# Fitting a nanobody to an acidic, greasy patch

The surface to be covered belongs to the proline carrier protein from Nocardia. It joins helix residues (Arg17, Phe18, Leu19, Leu34, Asp35, Trp36, Asn43) to loop residues (Asp20, Asp22, Pro23, Ala24, Ser25, Asp26, Gly37, Ile38, Asn40, Val42). Greasy side chains lie among several acidic ones, with one basic residue, Arg17, at the edge.

Target: MTQAELTNRLLDFIRERFLDNDPASDLDGVTPLLDWGILNSVNTMELISFIRTEFGCDIPQSSVNVRNFRNANCIAALVADATTEVREQSA

The binder is a nanobody, a single antibody domain that usually grips through three loops, CDR1 to CDR3. Residues are numbered sequentially along each chain.

Starting binder: DVQLQASGGGSVQAGGSLRLSCVASQNISDLINVGWYRQVPGSQRERVALIYGDKTQYAGSVEGRFTISRDNAKNSIYLQMNNLKPEDSAVYYCRALGRRSYWGQGTQVTVSS

In silico complex, binder last:
């Protein structure tokens, strides 16, 4: 799964689960999720559970921080790094 | 569950002004993302103005003409609309973003030439 595909899957989940399928089209990979209040402490944990369930990725507690979770691109990069170790063996 | 009630719409001639108000049923002062959207029949709702934290953002078509504000003591969100144009005609919805999006019922704005 590419990083772009990861980003899109994360955005779909965020839009549906946290934004009630908000009709505004301004959610993308650079949308400041923390600054805009889309992510908070409660729903960030829900997002981490989604990532574990859907991608088999356990995000370390040390990686749960403002820098890594500020937008969907950053979260996707974090997930890709955790799964890329398997993919890089095949490349 | 938060309920939002939008009001202040009406009919006005081009060049006129309207002030929209949106009052929440509960305290929303801890919700850092609030805004106004608009929709014409058959189209998606589009973002008009947004407050997020201490910053604001406007659609390009309304920048310089519309001003969003909030009064946390009154649980209210406002949209001052100046120099209105016929293309501003729409149903205007307020939104507060918490655990999910909370939407108002809408208030009709009609701008005639």
């Amino acid at each position: 799964m590419t990083q772009a595909e990861l980003t899109n899957r994360l955005l779909d989940f965020i839009r549906e689960r946290f934004l009630d399928n908000d009709p505004a089209s301004d959610l993308d990979g650079v949308t400041p999720l923390l600054d805009w209040g889309i992510l908070n402490s409660v729903n960030t944990m829900e997002l981490i559970s989604f990532i574990r369930t859907e991608f088999g990725c356990d995000i370390p507690q040390s990686s749960v921080n403002v820098r890594n979770f500020r937008n969907a691109n950053c979260i996707a990069a974090l997930v890709a790094d955790a799964t890329t170790e398997v993919r890089e063996q095949s490349a | 569950d938060v309920q939002l009630q939008a009001s202040g719409g009406g009919s006005v001639q081009a060049g006129g002004s309207l002030r929209l108000s949106c009052v929440a049923s509960q305290n929303i002062s801890d919700l850092i993302n609030v805004g106004w959207y608009r929709q014409v029949p058959g189209s998606q709702r589009e973002r008009v103005a947004l407050i997020y934290g201490d910053k604001t953002q406007y659609a390009g078509s309304v920048e310089g003409r519309f001003t969003i504000s909030r009064d946390n003591a009154k649980n209210s969100i406002y949209l001052q609309m100046n120099n209105l144009k016929p293309e501003d005609s729409a149903v205007y919805y307020c939104r507060a973003l918490g655990r999910r999006s909370y939407w108002g019922q809408g208030t009709q704005v009609t701008v005639s030439s």

All structures and outcomes here are computed, not measured: each effect comes from comparing a structure predictor's view of the interface before and after a change. The starting binder has no reliable predicted pose, so its contacts cannot be read.

## CDR3 and its neighbors

Problem: I need a binder at least as good as the parent sequence, here the starting binder. Does p.Leu97Asn, a greasy-to-polar change in CDR3, clear that bar?

Solution: No, it is predicted to fall short, and the parent sequence stays. Neither design has a dependable pose, so contacts cannot explain the result. One inference is that position 97 prefers a greasy side chain.

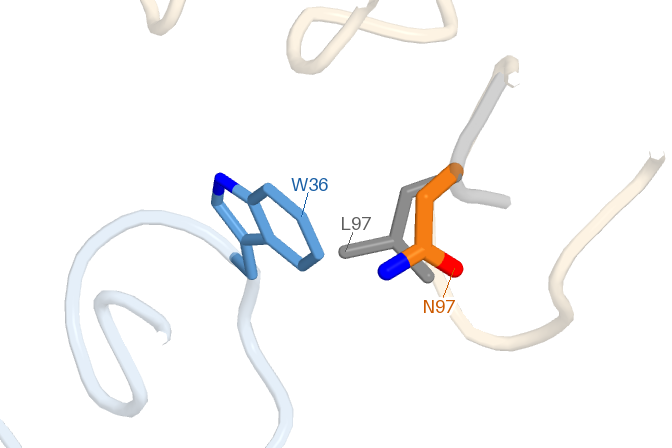
Close-up of p.Leu97Asn near the target's Trp36, with the old side chain gray, the new one orange and the target blue; the old binder is laid onto the new pose. These views use one predicted model apiece and draw its polar contacts as dashes; a bond that most other predictions lack is treated as absent in the text.

Problem: In terms of binding, is the design with p.Asn33Ser in CDR1 and p.Ser101Lys in CDR3 an improvement or a regression?

Solution: A regression, by prediction, so the parent sequence is unchanged. The first change shortens a polar side chain; the second puts a long, charged one where a small one was. With no trustworthy pose on either side, the contacts are silent, and the two effects cannot be separated.

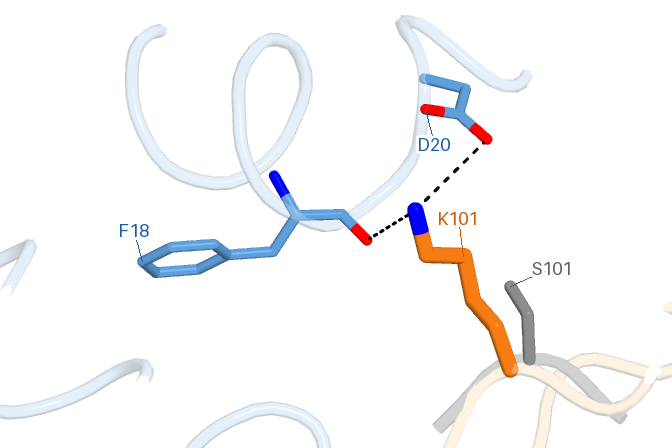
Close-up of p.Ser101Lys with the target's Phe18 and Asp20, the old binder laid onto the new pose.

Problem: Following p.Arg95Trp in CDR3, which trades a positive charge for a large aromatic ring, how does the binder compare with the parent sequence?

Solution: It is predicted to bind worse, and is set aside. The pose is again too uncertain to show why. Losing a positive charge opposite an acidic surface is a plausible reason, though only an inference.

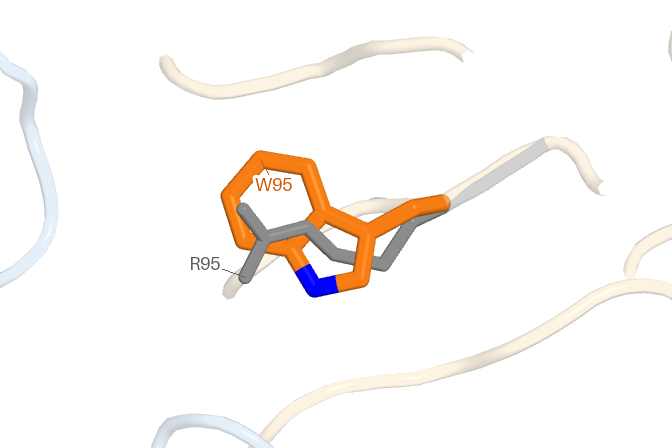
Close-up of p.Arg95Trp, the old binder laid onto the new pose, with no target residue close enough to be drawn.

Problem: Does the design pairing p.Tyr52Asn in CDR2 with p.Arg95Gln in CDR3 at least equal the parent sequence?

Solution: No, the model places it below, and the parent sequence carries on. One change removes an aromatic ring and the other a positive charge. Either might be to blame; no reliable contacts exist to decide between them.

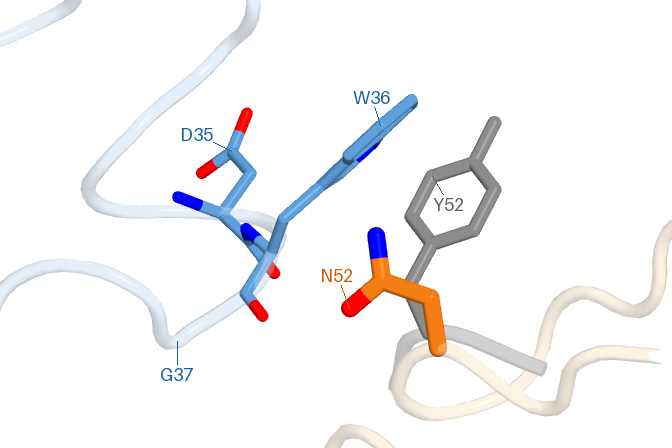
Close-up of p.Tyr52Asn with the target's Asp35, Trp36 and Gly37.

Problem: Is p.Ser101Ile, which puts a bulkier, greasy side chain in CDR3, a step up or a step down in binding?

Solution: A step down, by prediction, and it is not kept. The pose remains unclear before and after. The added bulk may be hard to fit at position 101, but the contacts cannot confirm it.

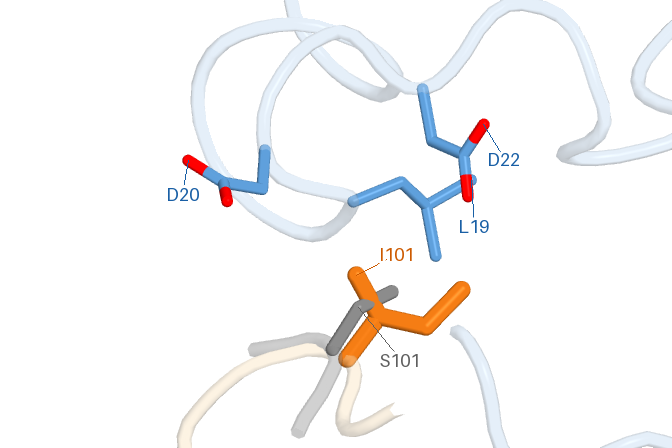
Close-up of p.Ser101Ile with the target's Leu19, Asp20 and Asp22.

## CDR2 and CDR1

Problem: After p.Tyr52Arg, which replaces an aromatic side chain in CDR2 with a long, positive one, how does the binder compare with the parent sequence?

Solution: It is predicted to bind better, and becomes the new parent sequence. Arg52 now has a readable position: it forms a salt bridge with the target's Asp26 and lies against Trp36. Tyr52 had no dependable contacts to compare. The likely advantage is a positive charge beside an acidic residue.

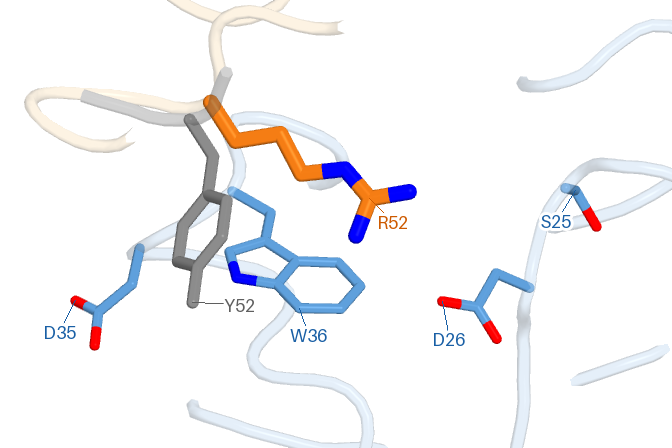
Close-up of p.Tyr52Arg with the target's Ser25, Asp26, Asp35 and Trp36.

Problem: I need a design that at least holds the level of this new parent sequence. Does p.Asn33Asp, a neutral-to-negative change in CDR1, do so?

Solution: No, it falls far short in the prediction, and the parent sequence stays. There, the Asn33 side chain hydrogen-bonds to the backbone of the target's Trp36 and rests on Trp36 and Gly37. With Asp33 the pose is no longer dependable. A negative charge probably sits badly near the target's acidic residues.

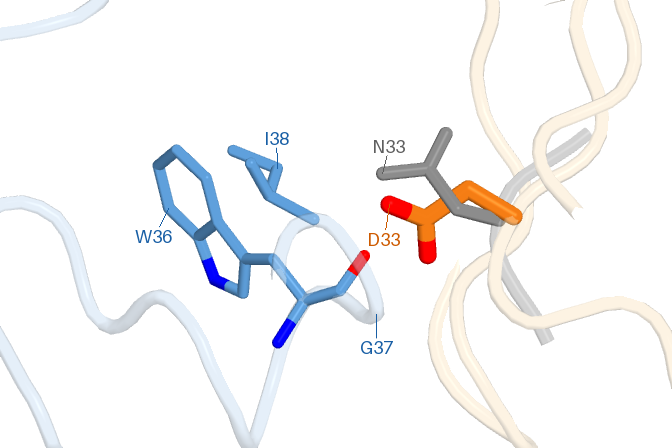
Close-up of p.Asn33Asp with the target's Trp36, Gly37 and Ile38, the variant laid onto the parent's pose.

## CDR3 along Phe18 and Val42

Problem: In terms of binding, does the design with p.Arg99Asn and p.Ser101Ala, both in CDR3, improve on the parent sequence or regress?

Solution: It improves, by prediction, and both changes are carried forward. Arg99 has a salt bridge with the target's Glu46 and contact with Val42, but lies near the like-charged Arg17. Asn99 gives these up and keeps its backbone hydrogen bond to Asn43. Ala101 loses the serine side chain's hydrogen bond to the backbone of Phe18, yet keeps the backbone-to-backbone bond there and the contact with Leu19. Elsewhere, the binder's Arg95 gains a salt bridge with Asp22 and Tyr37 packs there, while Asn33 leaves Gly37. Relief from the Arg17 repulsion may help, but the two changes are not separated.

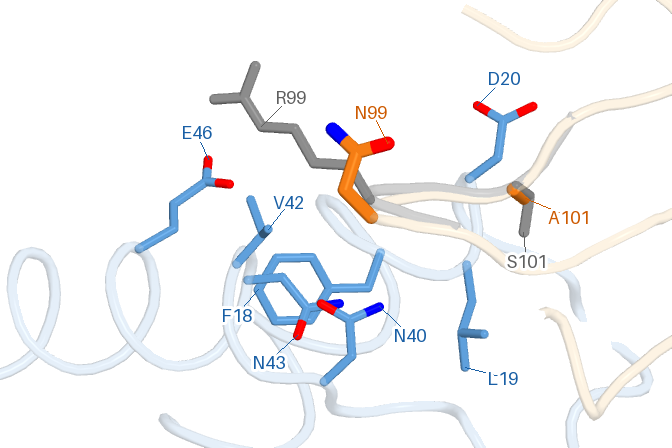
Close-up of p.Arg99Asn and p.Ser101Ala with the target's Phe18, Leu19, Asp20, Asn40, Val42, Asn43 and Glu46.

## CDR2 beside Asp26 and Trp36

Problem: Following p.Arg52Tyr and p.Gln57Glu, both in CDR2, how does the binder compare with the parent sequence?

Solution: It is predicted to bind far worse, and neither change is kept. Tyr52 still packs on the target's Trp36, as Arg52 does, while residue 57 loses a marginal contact with Asp26. The binder's Trp103 gains contact with Asp22, but Tyr37 loses its hydrogen bond and packing there. Together the changes make CDR2 more negative, a likely handicap on an acidic surface; their separate shares are unknown.

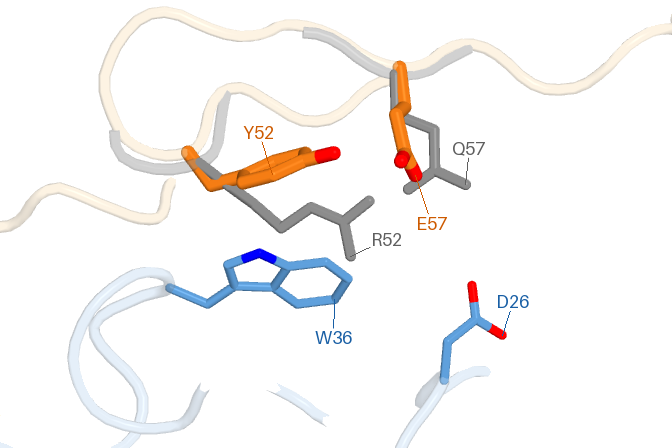
Close-up of p.Arg52Tyr and p.Gln57Glu with the target's Asp26 and Trp36.

Problem: Does p.Arg52Lys, which keeps the positive charge in CDR2, at least match the parent sequence?

Solution: No, it is predicted to be far weaker, and Arg52 stays. Arginine's contact with the target's Trp36 is not dependably replaced, since the lysine pose is uncertain. Charge alone seems insufficient; arginine's broader, flatter end group may suit the tryptophan better.

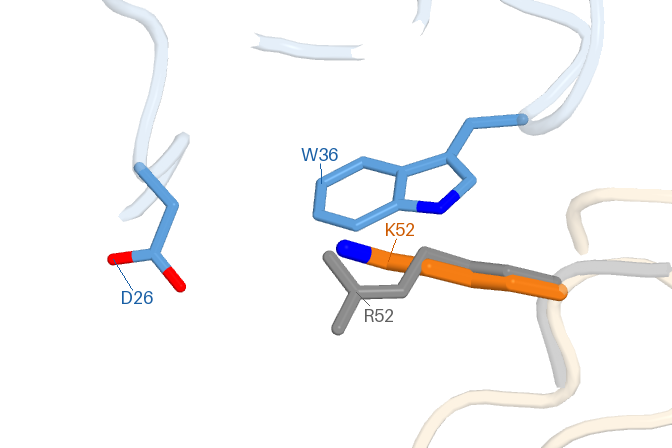
Close-up of p.Arg52Lys with the target's Asp26 and Trp36, the variant laid onto the parent's pose.

## CDR3 at Asn40, CDR1 at Trp36

Problem: Is p.Gly98Tyr, which gives a bare CDR3 position a large aromatic side chain, an improvement or a regression?

Solution: A large improvement, by prediction, and the new parent sequence. The backbone hydrogen bond from residue 98 to the target's Asn40 survives, and Tyr98 adds packing on Val42. Elsewhere, Gln44 leaves Pro23 and the binder's Arg100 no longer crowds the like-charged Arg17. The added aromatic surface against Val42 is the likeliest benefit.

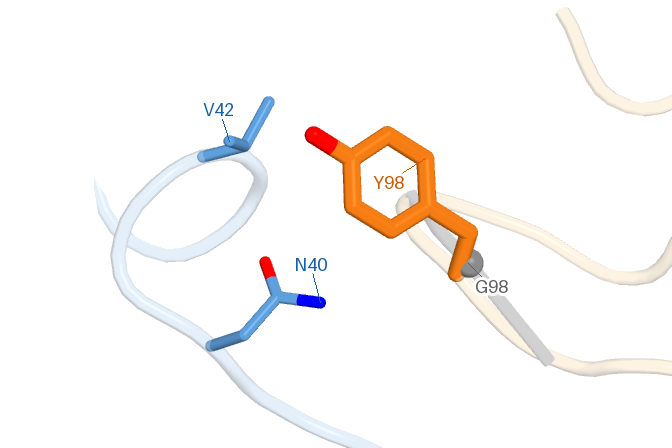
Close-up of p.Gly98Tyr with the target's Asn40 and Val42.

Problem: After p.Ile32Pro in CDR1 and p.Leu97Tyr in CDR3, how does the binder compare with the parent sequence?

Solution: It is predicted to bind far worse, so both original residues remain. In the parent sequence, Ile32 packs on the target's Trp36 and Gly37, and Leu97 on Leu19 and Ile38. Neither replacement has a dependable pose. Two greasy contacts are put at risk together, so neither change can be singled out.

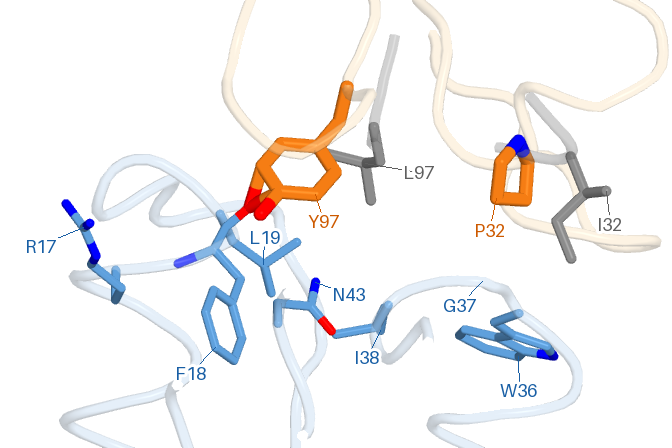
Close-up of p.Leu97Tyr and p.Ile32Pro with the target's Arg17, Phe18, Leu19, Trp36, Gly37, Ile38 and Asn43.

Problem: Do p.Tyr98Leu and p.Ala101Leu, both in CDR3, together give a design at least as good as the parent sequence?

Solution: No, the model puts it far below, and it is dropped. Leu98 keeps the backbone hydrogen bond to the target's Asn40 but loses Val42. Leu101 keeps its backbone pairing with Phe18 and its contact with Leu19, and even adds Asp20. Tyr37 loses its packing on Asp22. The missing aromatic ring at 98 may matter, but the pair leaves this open.

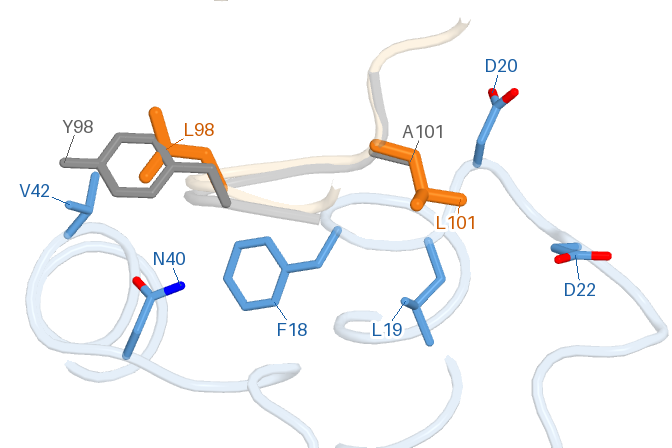
Close-up of p.Ala101Leu and p.Tyr98Leu with the target's Phe18, Leu19, Asp20, Asp22, Asn40 and Val42.

## CDR2 and CDR1 around Trp36

Problem: In terms of binding, is p.Arg52Tyr, now on its own, a gain or a loss against the parent sequence?

Solution: A large loss, by prediction, and Arg52 stays. Tyr52 still packs on the target's Trp36, but the salt bridge with Asp26 is gone. Ile32 also leaves Trp36, and Arg100 again lies near Arg17, while Gln44 gains Pro23. The lost charge pairing is the likely main cost.

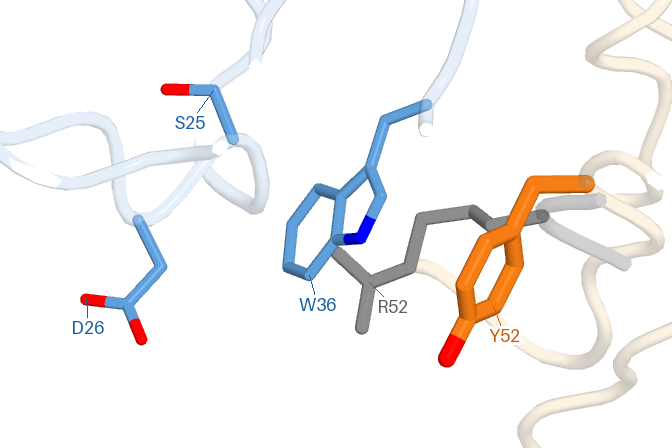
Close-up of p.Arg52Tyr with the target's Ser25, Asp26 and Trp36.

Problem: Following p.Arg52Asn, a change to a short, neutral side chain, how does the binder compare with the parent sequence?

Solution: It is predicted to bind far worse, and is not adopted. Arginine's salt bridge with the target's Asp26 and its packing on Trp36 have no dependable replacement. Asparagine is polar but uncharged and shorter, so it probably cannot do both jobs.

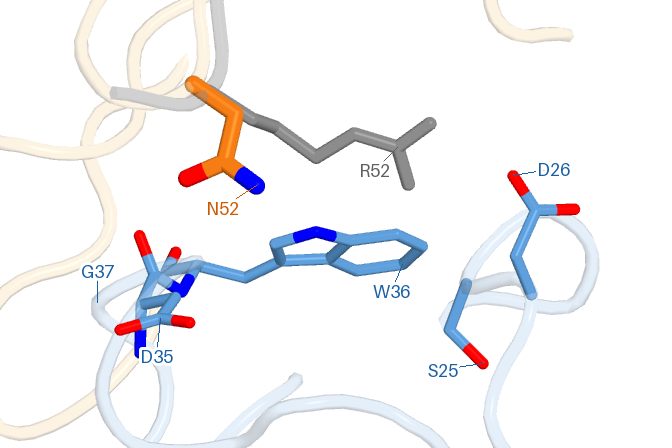
Close-up of p.Arg52Asn with the target's Ser25, Asp26, Asp35, Trp36 and Gly37, the variant laid onto the parent's pose.

Problem: Does the design with p.Asn33Pro in CDR1 and p.Gly53Asn in CDR2 hold the level of the parent sequence?

Solution: No, it is predicted to be much weaker, and neither change is kept. Proline's side chain cannot make the hydrogen bond that Asn33 gives the backbone of the target's Trp36, a likely part of the loss. Gly53 has only a marginal contact with Asp35. The new pose is unreliable, and the pair is not separated.

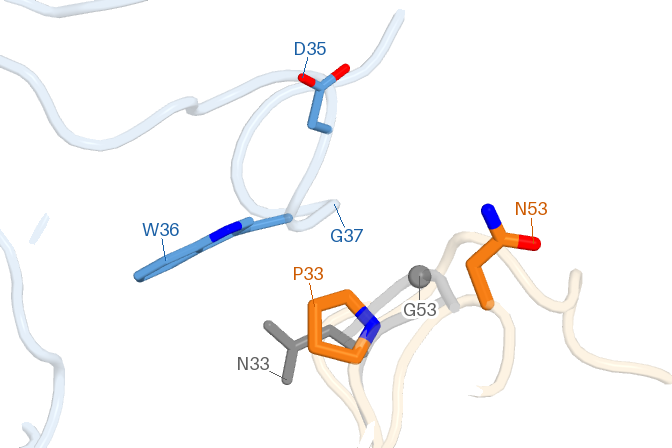
Close-up of p.Asn33Pro and p.Gly53Asn with the target's Asp35, Trp36 and Gly37, the variant laid onto the parent's pose.

## CDR3 at Val42, CDR2 at Asp26

Problem: Is the design with p.Tyr98Asp and p.Asn99Tyr, neighbors in CDR3, better or worse than the parent sequence?

Solution: Far worse, by prediction, and the parent sequence stands. There, Tyr98 and Asn99 both pack on the target's Val42, and their backbones hydrogen-bond to Asn40 and Asn43. None of this is dependably kept. A charged Asp98 is a poor match for greasy Val42, though Tyr99 may share the blame.

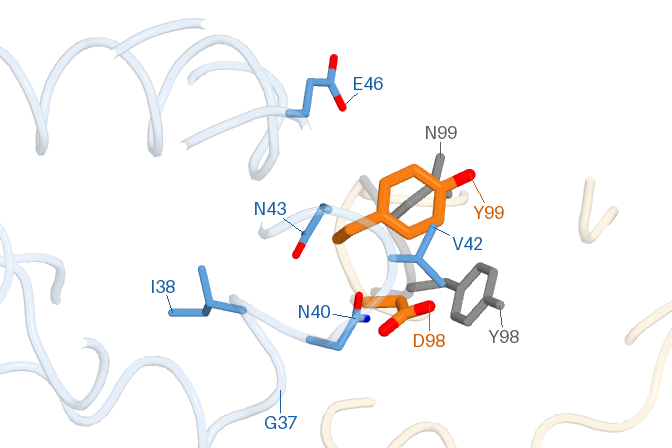
Close-up of p.Asn99Tyr and p.Tyr98Asp with the target's Gly37, Ile38, Asn40, Val42, Asn43 and Glu46, the variant laid onto the parent's pose.

Problem: After p.Arg52Thr, a change to a small, neutral side chain in CDR2, how does the binder compare with the parent sequence?

Solution: It is predicted to bind far worse, and Arg52 remains. Thr52 still touches the target's Trp36 but has no salt bridge with Asp26. Other binder contacts go too: Tyr37 with Asp22, Arg47 with the backbone of Ala24, and Trp103 with Asp20. Only Gln44 gains, at Pro23. Losing the positive charge is again the likeliest cause.

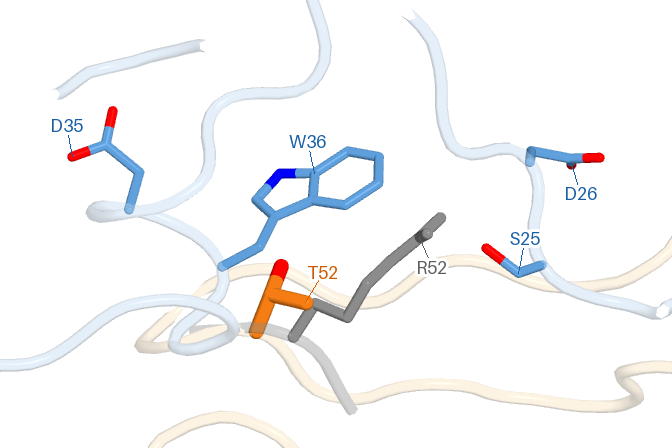
Close-up of p.Arg52Thr with the target's Ser25, Asp26, Asp35 and Trp36.

## What this surface wants

The best design carries p.Tyr52Arg, p.Gly98Tyr, p.Arg99Asn and p.Ser101Ala, and is predicted to bind far better than the starting binder.

Final binder: DVQLQASGGGSVQAGGSLRLSCVASQNISDLINVGWYRQVPGSQRERVALIRGDKTQYAGSVEGRFTISRDNAKNSIYLQMNNLKPEDSAVYYCRALYNRAYWGQGTQVTVSS

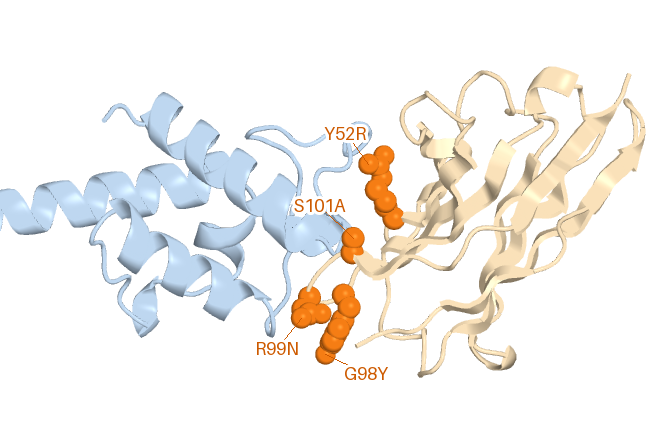
The whole final complex, target pale blue and binder pale orange, with the side chains that differ from the start as orange spheres.

The predictions favor arginine at 52, where it can pair with the target's Asp26 and lie on Trp36. Tyrosine, lysine, asparagine and threonine all do worse, so neither charge nor contact with Trp36 seems enough alone. They also favor positive charge at 95, near Asp22, and keeping Arg47, which reaches Asp26 and the backbone of Ala24.

Position 33 wants asparagine, whose side chain bonds to the backbone of Trp36; aspartate is clearly disfavored, while serine and proline were tried only in pairs. Greasy residues suit 32 and 97, although proline at 32 and tyrosine at 97 were tested only together.

In CDR3, tyrosine at 98 covers Val42 and is strongly favored over glycine. Asparagine at 99 and alanine at 101 arrived together, so their shares are unknown, but larger side chains at 101 never helped. What to avoid, on these predictions, is added negative charge facing the acidic loops, lost arginines, and bulk at 101.